Biochemist: The target is the HI0074 family nucleotidyltransferase substrate-binding subunit from Moorella stamsii.

Target sequence: MKRLWRSPFPSSCATIQRFEYTFELAWKLFRKVARIEGLEVNSPRQAIRAAYDAGLLEDIDLWFELLEDRNRTSHTYDESTANQVFESAGRLPAALRSAIKIIRHNYLR

Starting minibinder: MSLKERVYREIEAFAGGNEIMAEALKSEYEDAEREEGEDDAAFFIFNLMGLLKSDDVNDLRRAYDKAEDLIRESRAQ

A model of the two together, with the target as the first chain:
């Protein structure tokens, strides 16, 4: 079931929307790779764990923090919550790019 | 067609009319381009989309090969 709640603030909305979609794409990517390797993965937490166990993630604690912040985007925001998500939004893109580079090396070579 | 135009075209095709997903992916490309350069950003975005569409190990390899081909085609103009 797809969650559609969004921030009412225009600049916050764009940043949070990006974080939500990028995180969703990231955990589904990890799920896809895990399933190709024969693992059953049915949640974002399981996908992150499987990716870490496969050596795809350098910092599993960062990814669990990103998951917690993604879960927060499903609630009504106050300024403090929005600032926490903004900080996470700054860290997600580089972490995802690193994971994709590792996947590339594992399969392209 | 420029590499950026090709990236945006592939993003729109992947998103299938989901404007919010398309905008998110374009933003990720633009940040990656600023931080790592045009080729690495295109690799990131093409590989992300290709891996998400893959069903087995051979599909993963084909997705990476396609990303390299798209970048090479844009450079060979």
């Amino acid at each position: 079931m797809k969650r559609l709640w969004r921030s009412p603030f225009p600049s916050s909305c764009a940043t949070i929307q990006r974080f939500e979609y990028t995180f969703e794409l990231a955990w589904k990517l990890f799920r896809k790779v895990a399933r190709i390797e024969g693992l059953e993965v049915n949640s974002p937490r399981q996908a992150i764990r499987a990716a870490y166990d496969a050596g795809l993630l350098e910092d599993i604690d960062l990814w669990f923090e990103l998951l917690e912040d993604r879960n927060r985007t499903s609630h009504t925001y106050d300024e403090s919550t929005a600032n926490q998500v903004f900080e996470s939004a700054g860290r997600l893109p580089a972490a995802l790019r690193s994971a994709i580079k590792i996947i590339r090396h594992n399969y392209l070579r | 067609m420029s590499l950026k135009e090709r990236v945006y075209r592939e993003i729109e095709a992947f998103a299938g009319g989901n404007e919010i997903m398309a905008e998110a992916l374009k933003s990720e490309y633009e940040d990656a381009e600023r931080e790592e350069g045009e080729d690495d950003a295109a690799f990131f975005i093409f590989n992300l989309m290709g891996l998400l569409k893959s069903d087995d190990v051979n599909d993963l390899r084909r997705a990476y090969d396609k990303a390299e081909d798209l970048i090479r085609e844009s450079r060979a103009q």

Structural biologist: All the structures and binding effects here are computed predictions, not laboratory measurements.

Biochemist: Is binding lost with Glu36Tyr in the binder's second helix?

Structural biologist: Yes, predicted binding declines sharply. Glu36 forms salt bridges with target Arg97 and Lys101, whereas the tyrosine design finds no reliable pose. That basic patch probably needs a negative partner.

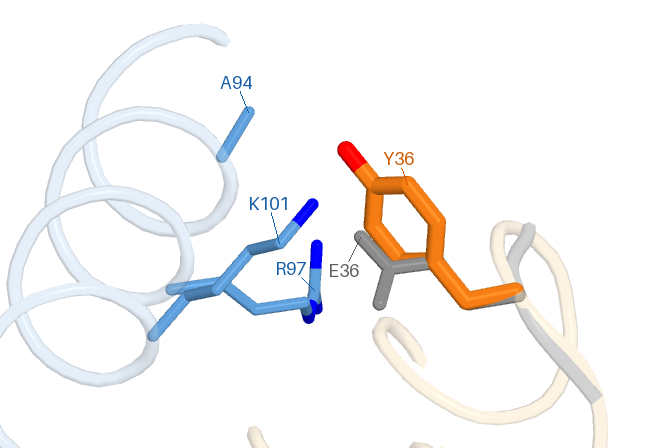
Glu36Tyr near target Arg97 and Lys101, with the old side chain gray, the new one orange and target residues blue. Each close-up shows one of several predicted models, with close polar atoms joined by dashes; some don't hold up in repeat predictions, and the text doesn't count them.

Biochemist: After Leu25His, in the same helix, does binding go down?

Structural biologist: Yes, it is predicted to drop a long way. The binder's Leu25 rests against the target's own Leu25, and with histidine the placement becomes uncertain. A polar ring likely suits that greasy contact poorly.

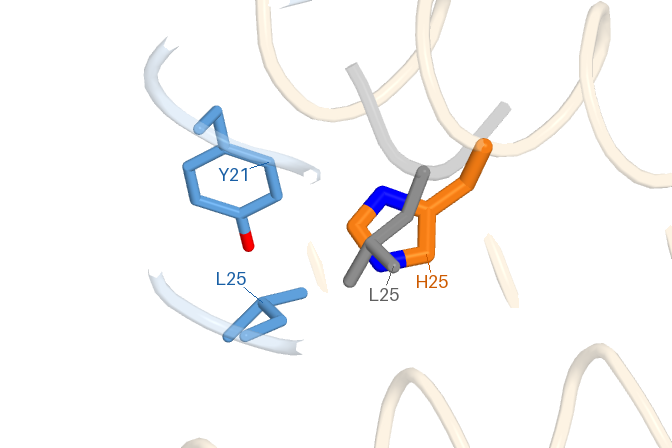
Leu25His beside target Tyr21 and Leu25.

Biochemist: Does Leu25Asn show enhanced affinity over the running best?

Structural biologist: No, predicted affinity is greatly diminished, again without a dependable pose. Asparagine is close to leucine in size, which suggests that the target's leucine needs a nonpolar neighbor.

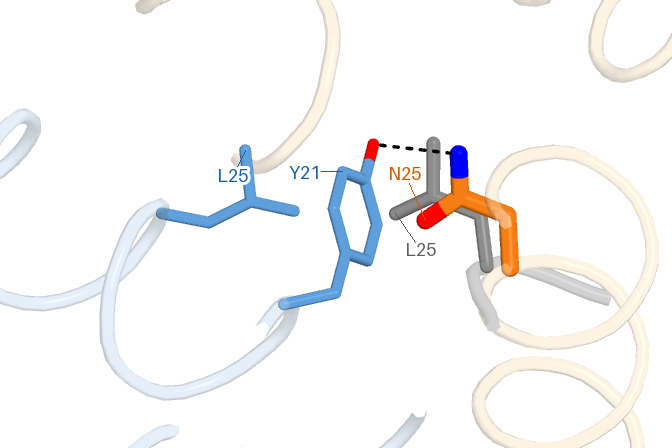
Leu25Asn beside target Tyr21 and Leu25.

Biochemist: Is binding lost with Tyr64Ala in the fourth helix?

Structural biologist: No, the model shows a gain, making this the running best. Tyrosine lies against target Ile103, Arg104 and Leu108 and hydrogen-bonds to the Arg104 backbone. Alanine keeps only Leu108, but binder Leu60 now reaches that residue too. Removing the ring may let the helix settle more comfortably.

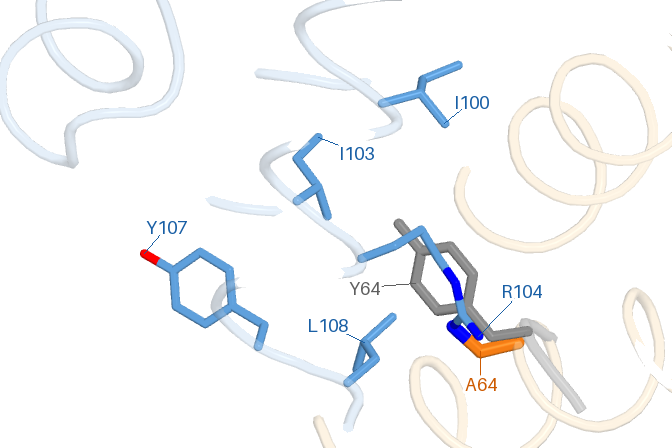
Tyr64Ala with target Ile103, Arg104 and Leu108.

Biochemist: With Ala24Tyr and Glu28Lys together in the second helix, does binding fall?

Structural biologist: Yes, steeply in the prediction, and no convincing complex forms. Ala24 only grazes target Arg18 and Tyr21, while Glu28 salt-bridges Arg18, hydrogen-bonds to Thr22 and contacts Pro93. Lysine could repel the arginine or tyrosine could crowd the interface; this design cannot separate the two.

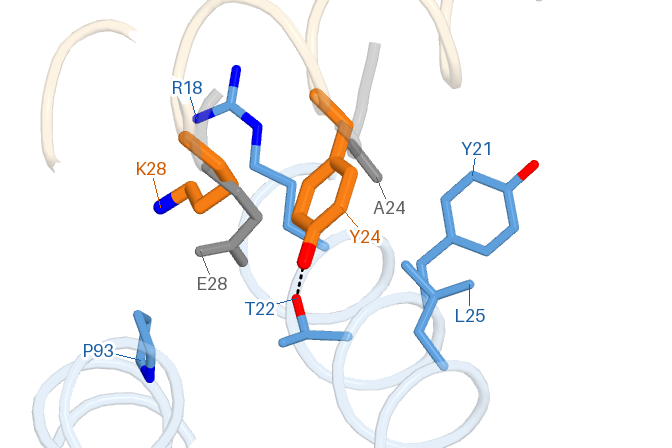
Ala24Tyr and Glu28Lys with target Arg18, Tyr21, Thr22 and Pro93.

Biochemist: Do Phe43Tyr and Leu52Trp, in the third helix, enhance affinity?

Structural biologist: No, computed affinity is much diminished. Position 43 still meets target Arg104, but where leucine touches target Leu25, Lys28 and Leu29, tryptophan retains only Leu25. Binder Asn47 picks up target Ile100, and binder Leu48 target Leu25. Tryptophan may be too bulky, though neither mutation is seen alone.

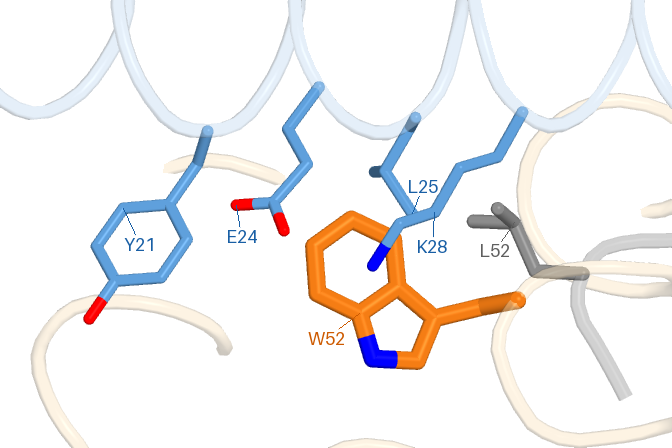
Leu52Trp near target Leu25 and Lys28, with the old binder laid onto the new pose.

Biochemist: Is binding lost with Phe44Gln and Asp65Glu?

Structural biologist: Yes, the predicted decline is large, with no trustworthy pose. Phe44, in the third helix, covers target Leu96, Arg97 and Ile100, while Asp65, in the fourth, has no lasting contact. Losing the ring from that largely hydrophobic patch is the likelier cause, but it isn't isolated.

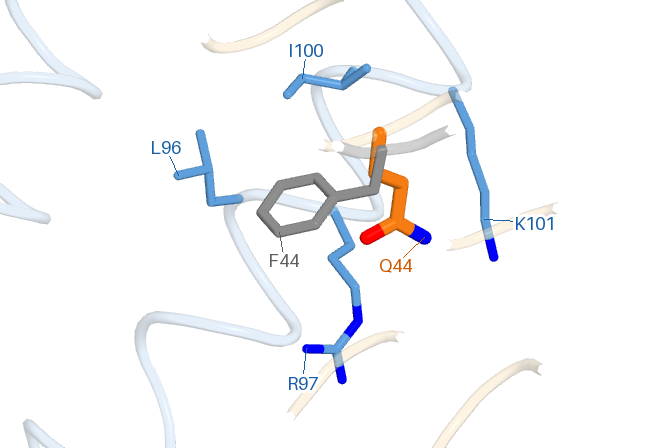
Phe44Gln near target Leu96, Arg97 and Ile100, with the variant laid onto the earlier design's pose.

Biochemist: After Met21Leu in the second helix, does binding go down?

Structural biologist: Yes, predicted binding plunges, and the placement is uncertain. Methionine only brushes target Tyr21 here, so the contacts don't explain it.

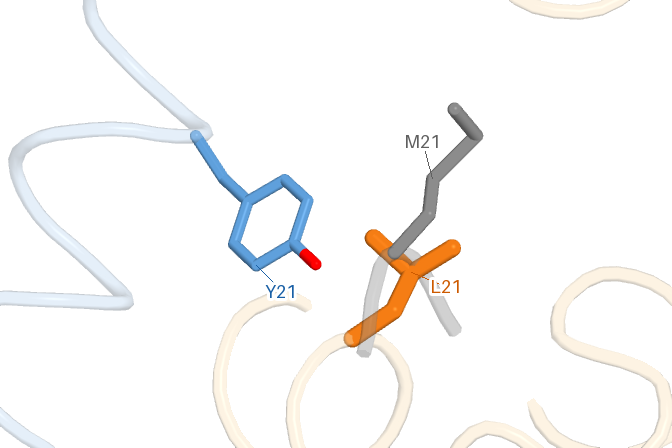
Met21Leu beside target Tyr21.

Biochemist: Does Leu48Met, in the third helix, improve on the running best's affinity?

Structural biologist: No, modelled affinity is far lower. Both side chains touch target Ile100, but binder Leu60 loses target Leu108. Flexible methionine may seat the helices differently, though that is a small change for such a drop.

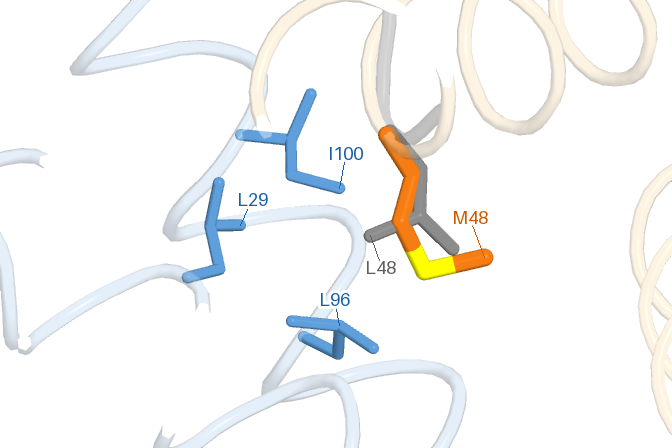
Leu48Met with target Leu29, Leu96 and Ile100.

Biochemist: Is binding lost with Leu60Lys in the fourth helix?

Structural biologist: Yes, it is expected to decline heavily. Leucine nestles against target Ile36 and Leu108, and the lysine design has no credible pose. Placing a charge between those hydrocarbons is probably costly.

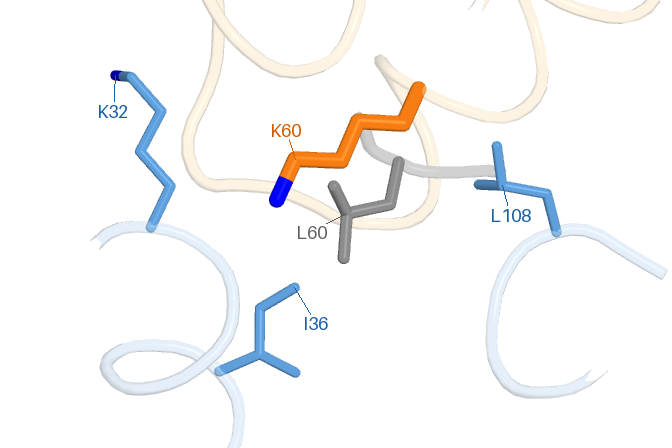
Leu60Lys with target Lys32, Ile36 and Leu108.

Biochemist: With Glu28His, does binding go down?

Structural biologist: Yes, it goes down in the prediction. Histidine keeps the hydrogen bond to target Thr22 and touches Arg18 and Pro93, and binder Leu48 gains target Leu96. But the Arg18 salt bridge is gone, suggesting that the negative charge matters.

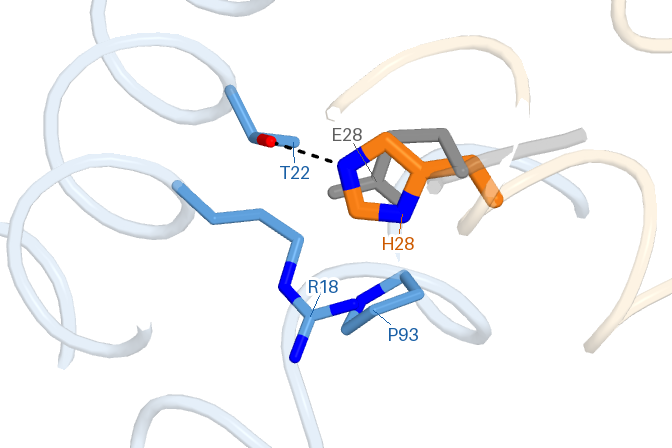
Glu28His with target Arg18, Thr22 and Pro93.

Biochemist: Do Ile20Gly and Glu23Asp, early in the second helix, enhance affinity?

Structural biologist: Yes, predicted affinity is greatly enhanced, and this becomes the running best. Isoleucine leans on target Gln17 and Tyr21, which glycine scarcely reaches, and neither acid at 23 makes a steady contact. Binder Asn18 now contacts and hydrogen-bonds to Tyr21, and binder Met21 reaches target Leu25. Less bulk may allow a closer approach, but the credit belongs to the pair.

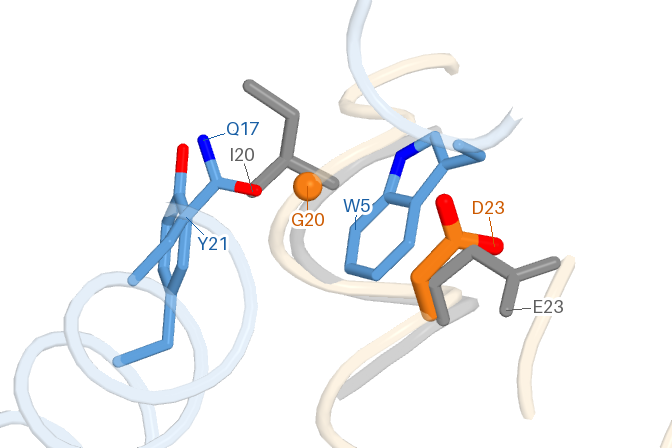
Ile20Gly and Glu23Asp with target Trp5, Gln17 and Tyr21.

Biochemist: Is binding lost with Met21Leu on this new background?

Structural biologist: No, it is predicted to be preserved, and the running best keeps methionine. Either residue sits against target Tyr21 and Leu25. Since the same mutation was so damaging earlier, its effect appears to depend on its surroundings.

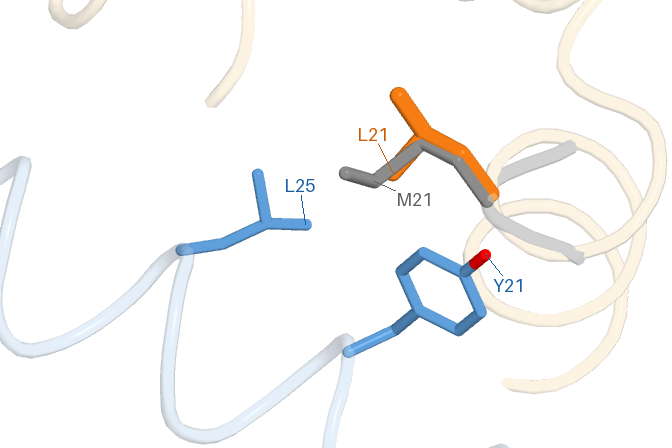
Met21Leu with target Tyr21 and Leu25.

Biochemist: After Phe44Tyr, does binding fall?

Structural biologist: No, it stays about level in the model, so phenylalanine remains. Tyrosine covers the same target Leu96, Arg97 and Ile100, although binder Glu28 loses its hydrogen bond to target Thr22. Either ring seems to serve.

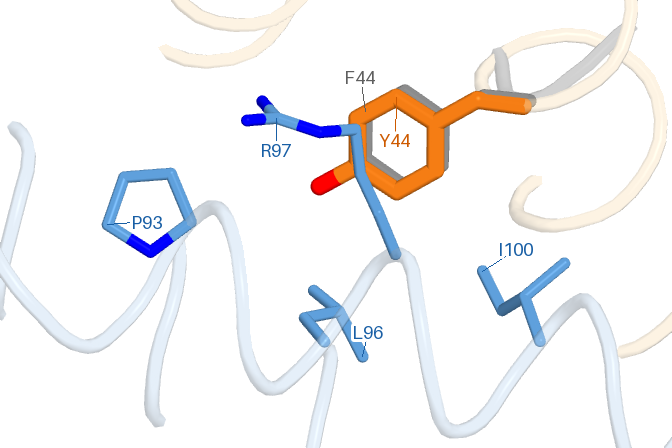
Phe44Tyr with target Leu96, Arg97 and Ile100.

Biochemist: Do Leu25Phe and Arg61Leu together enhance affinity?

Structural biologist: No, predicted affinity is severely diminished, with no settled pose. Binder Leu25 contacts target Leu25, while Arg61, in the fourth helix, just skims target Tyr107 and Leu108. Position 25 may be selective about shape as well as polarity, but either mutation could be responsible.

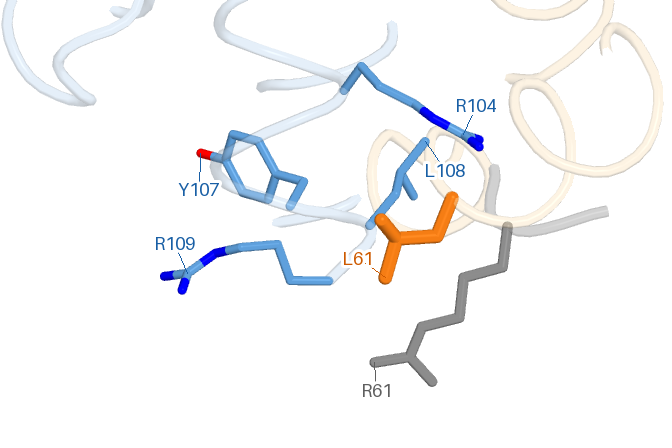
Arg61Leu near target Tyr107 and Leu108, with the variant laid onto the earlier design's pose.

Biochemist: Is binding lost with Leu51Ile in the third helix?

Structural biologist: No, predicted binding improves, and this is now the running best. Isoleucine keeps the contact with target Leu29, and binder Leu48 now joins it there. Branching nearer the backbone may give a snugger hydrophobic cluster.

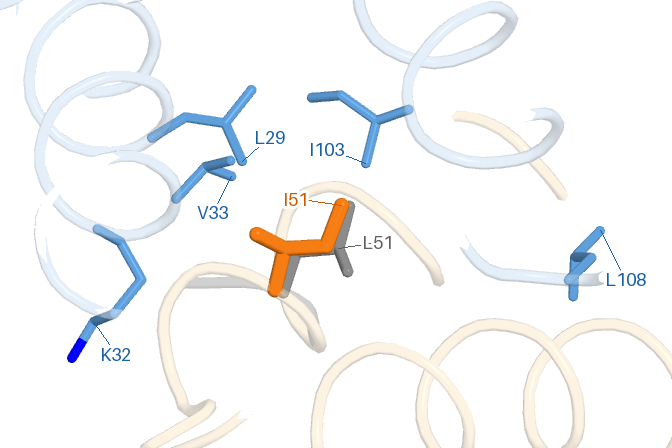
Leu51Ile with target Leu29, Lys32 and Val33.

Biochemist: With Asn18Ile and Phe43Gln, does binding go down?

Structural biologist: Yes, computed binding falls greatly, and the pose is unresolved. Asn18, in the loop before the second helix, hydrogen-bonds to target Tyr21, which an isoleucine side chain cannot do. Glutamine removes the ring lying against target Arg104. Either loss, or both, could matter.

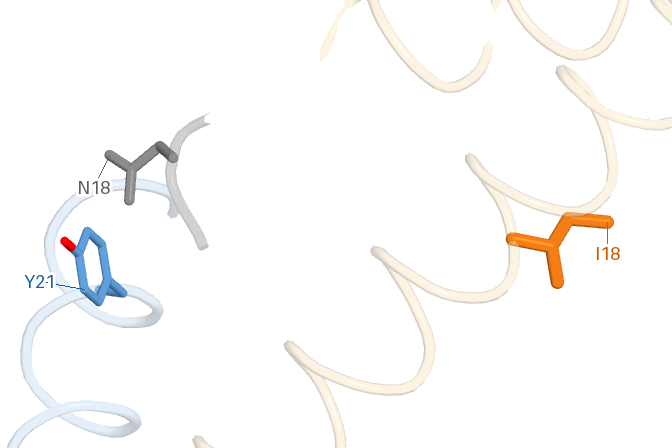
Asn18Ile beside target Tyr21, with the variant laid onto the earlier design's pose.

Biochemist: Which design is best overall?

Structural biologist: The one carrying Ile20Gly, Glu23Asp, Leu51Ile and Tyr64Ala. It is predicted to bind far better than the start, with a confidently modelled interface.

Final sequence: MSLKERVYREIEAFAGGNEGMADALKSEYEDAEREEGEDDAAFFIFNLMGILKSDDVNDLRRAADKAEDLIRESRAQ

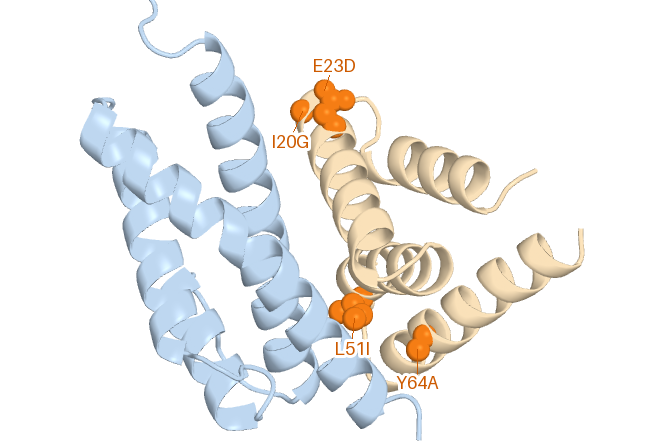
The final complex, with the target pale blue, the binder pale orange and side chains that differ from the start as orange spheres.

Biochemist: What does this target want from a binder?

Structural biologist: The predictions favor a closely fitted hydrophobic center. That means binder Leu25 against target Leu25, binder Leu48, Ile51 and Leu52 around target Leu29, and binder Leu60 against target Ile36. Binder position 44 takes phenylalanine or tyrosine over target Leu96 and Ile100.

Around that center, they favor acids facing the target's basic residues, especially binder Glu28 at Arg18 and binder Glu36 at Arg97 and Lys101. The best design also pairs binder Asn18 with target Tyr21 and binder Phe43 with target Arg104, though neither is varied alone. Small residues do well at the edges: alanine at binder position 64, and glycine at 20 together with aspartate at 23.

The predictions argue against polar side chains at binder positions 25 and 60, against removing the charge at 28 or 36, and against methionine at 48. Extra bulk at 24, 25 or 52 is also suspect, but that evidence comes only from paired mutations.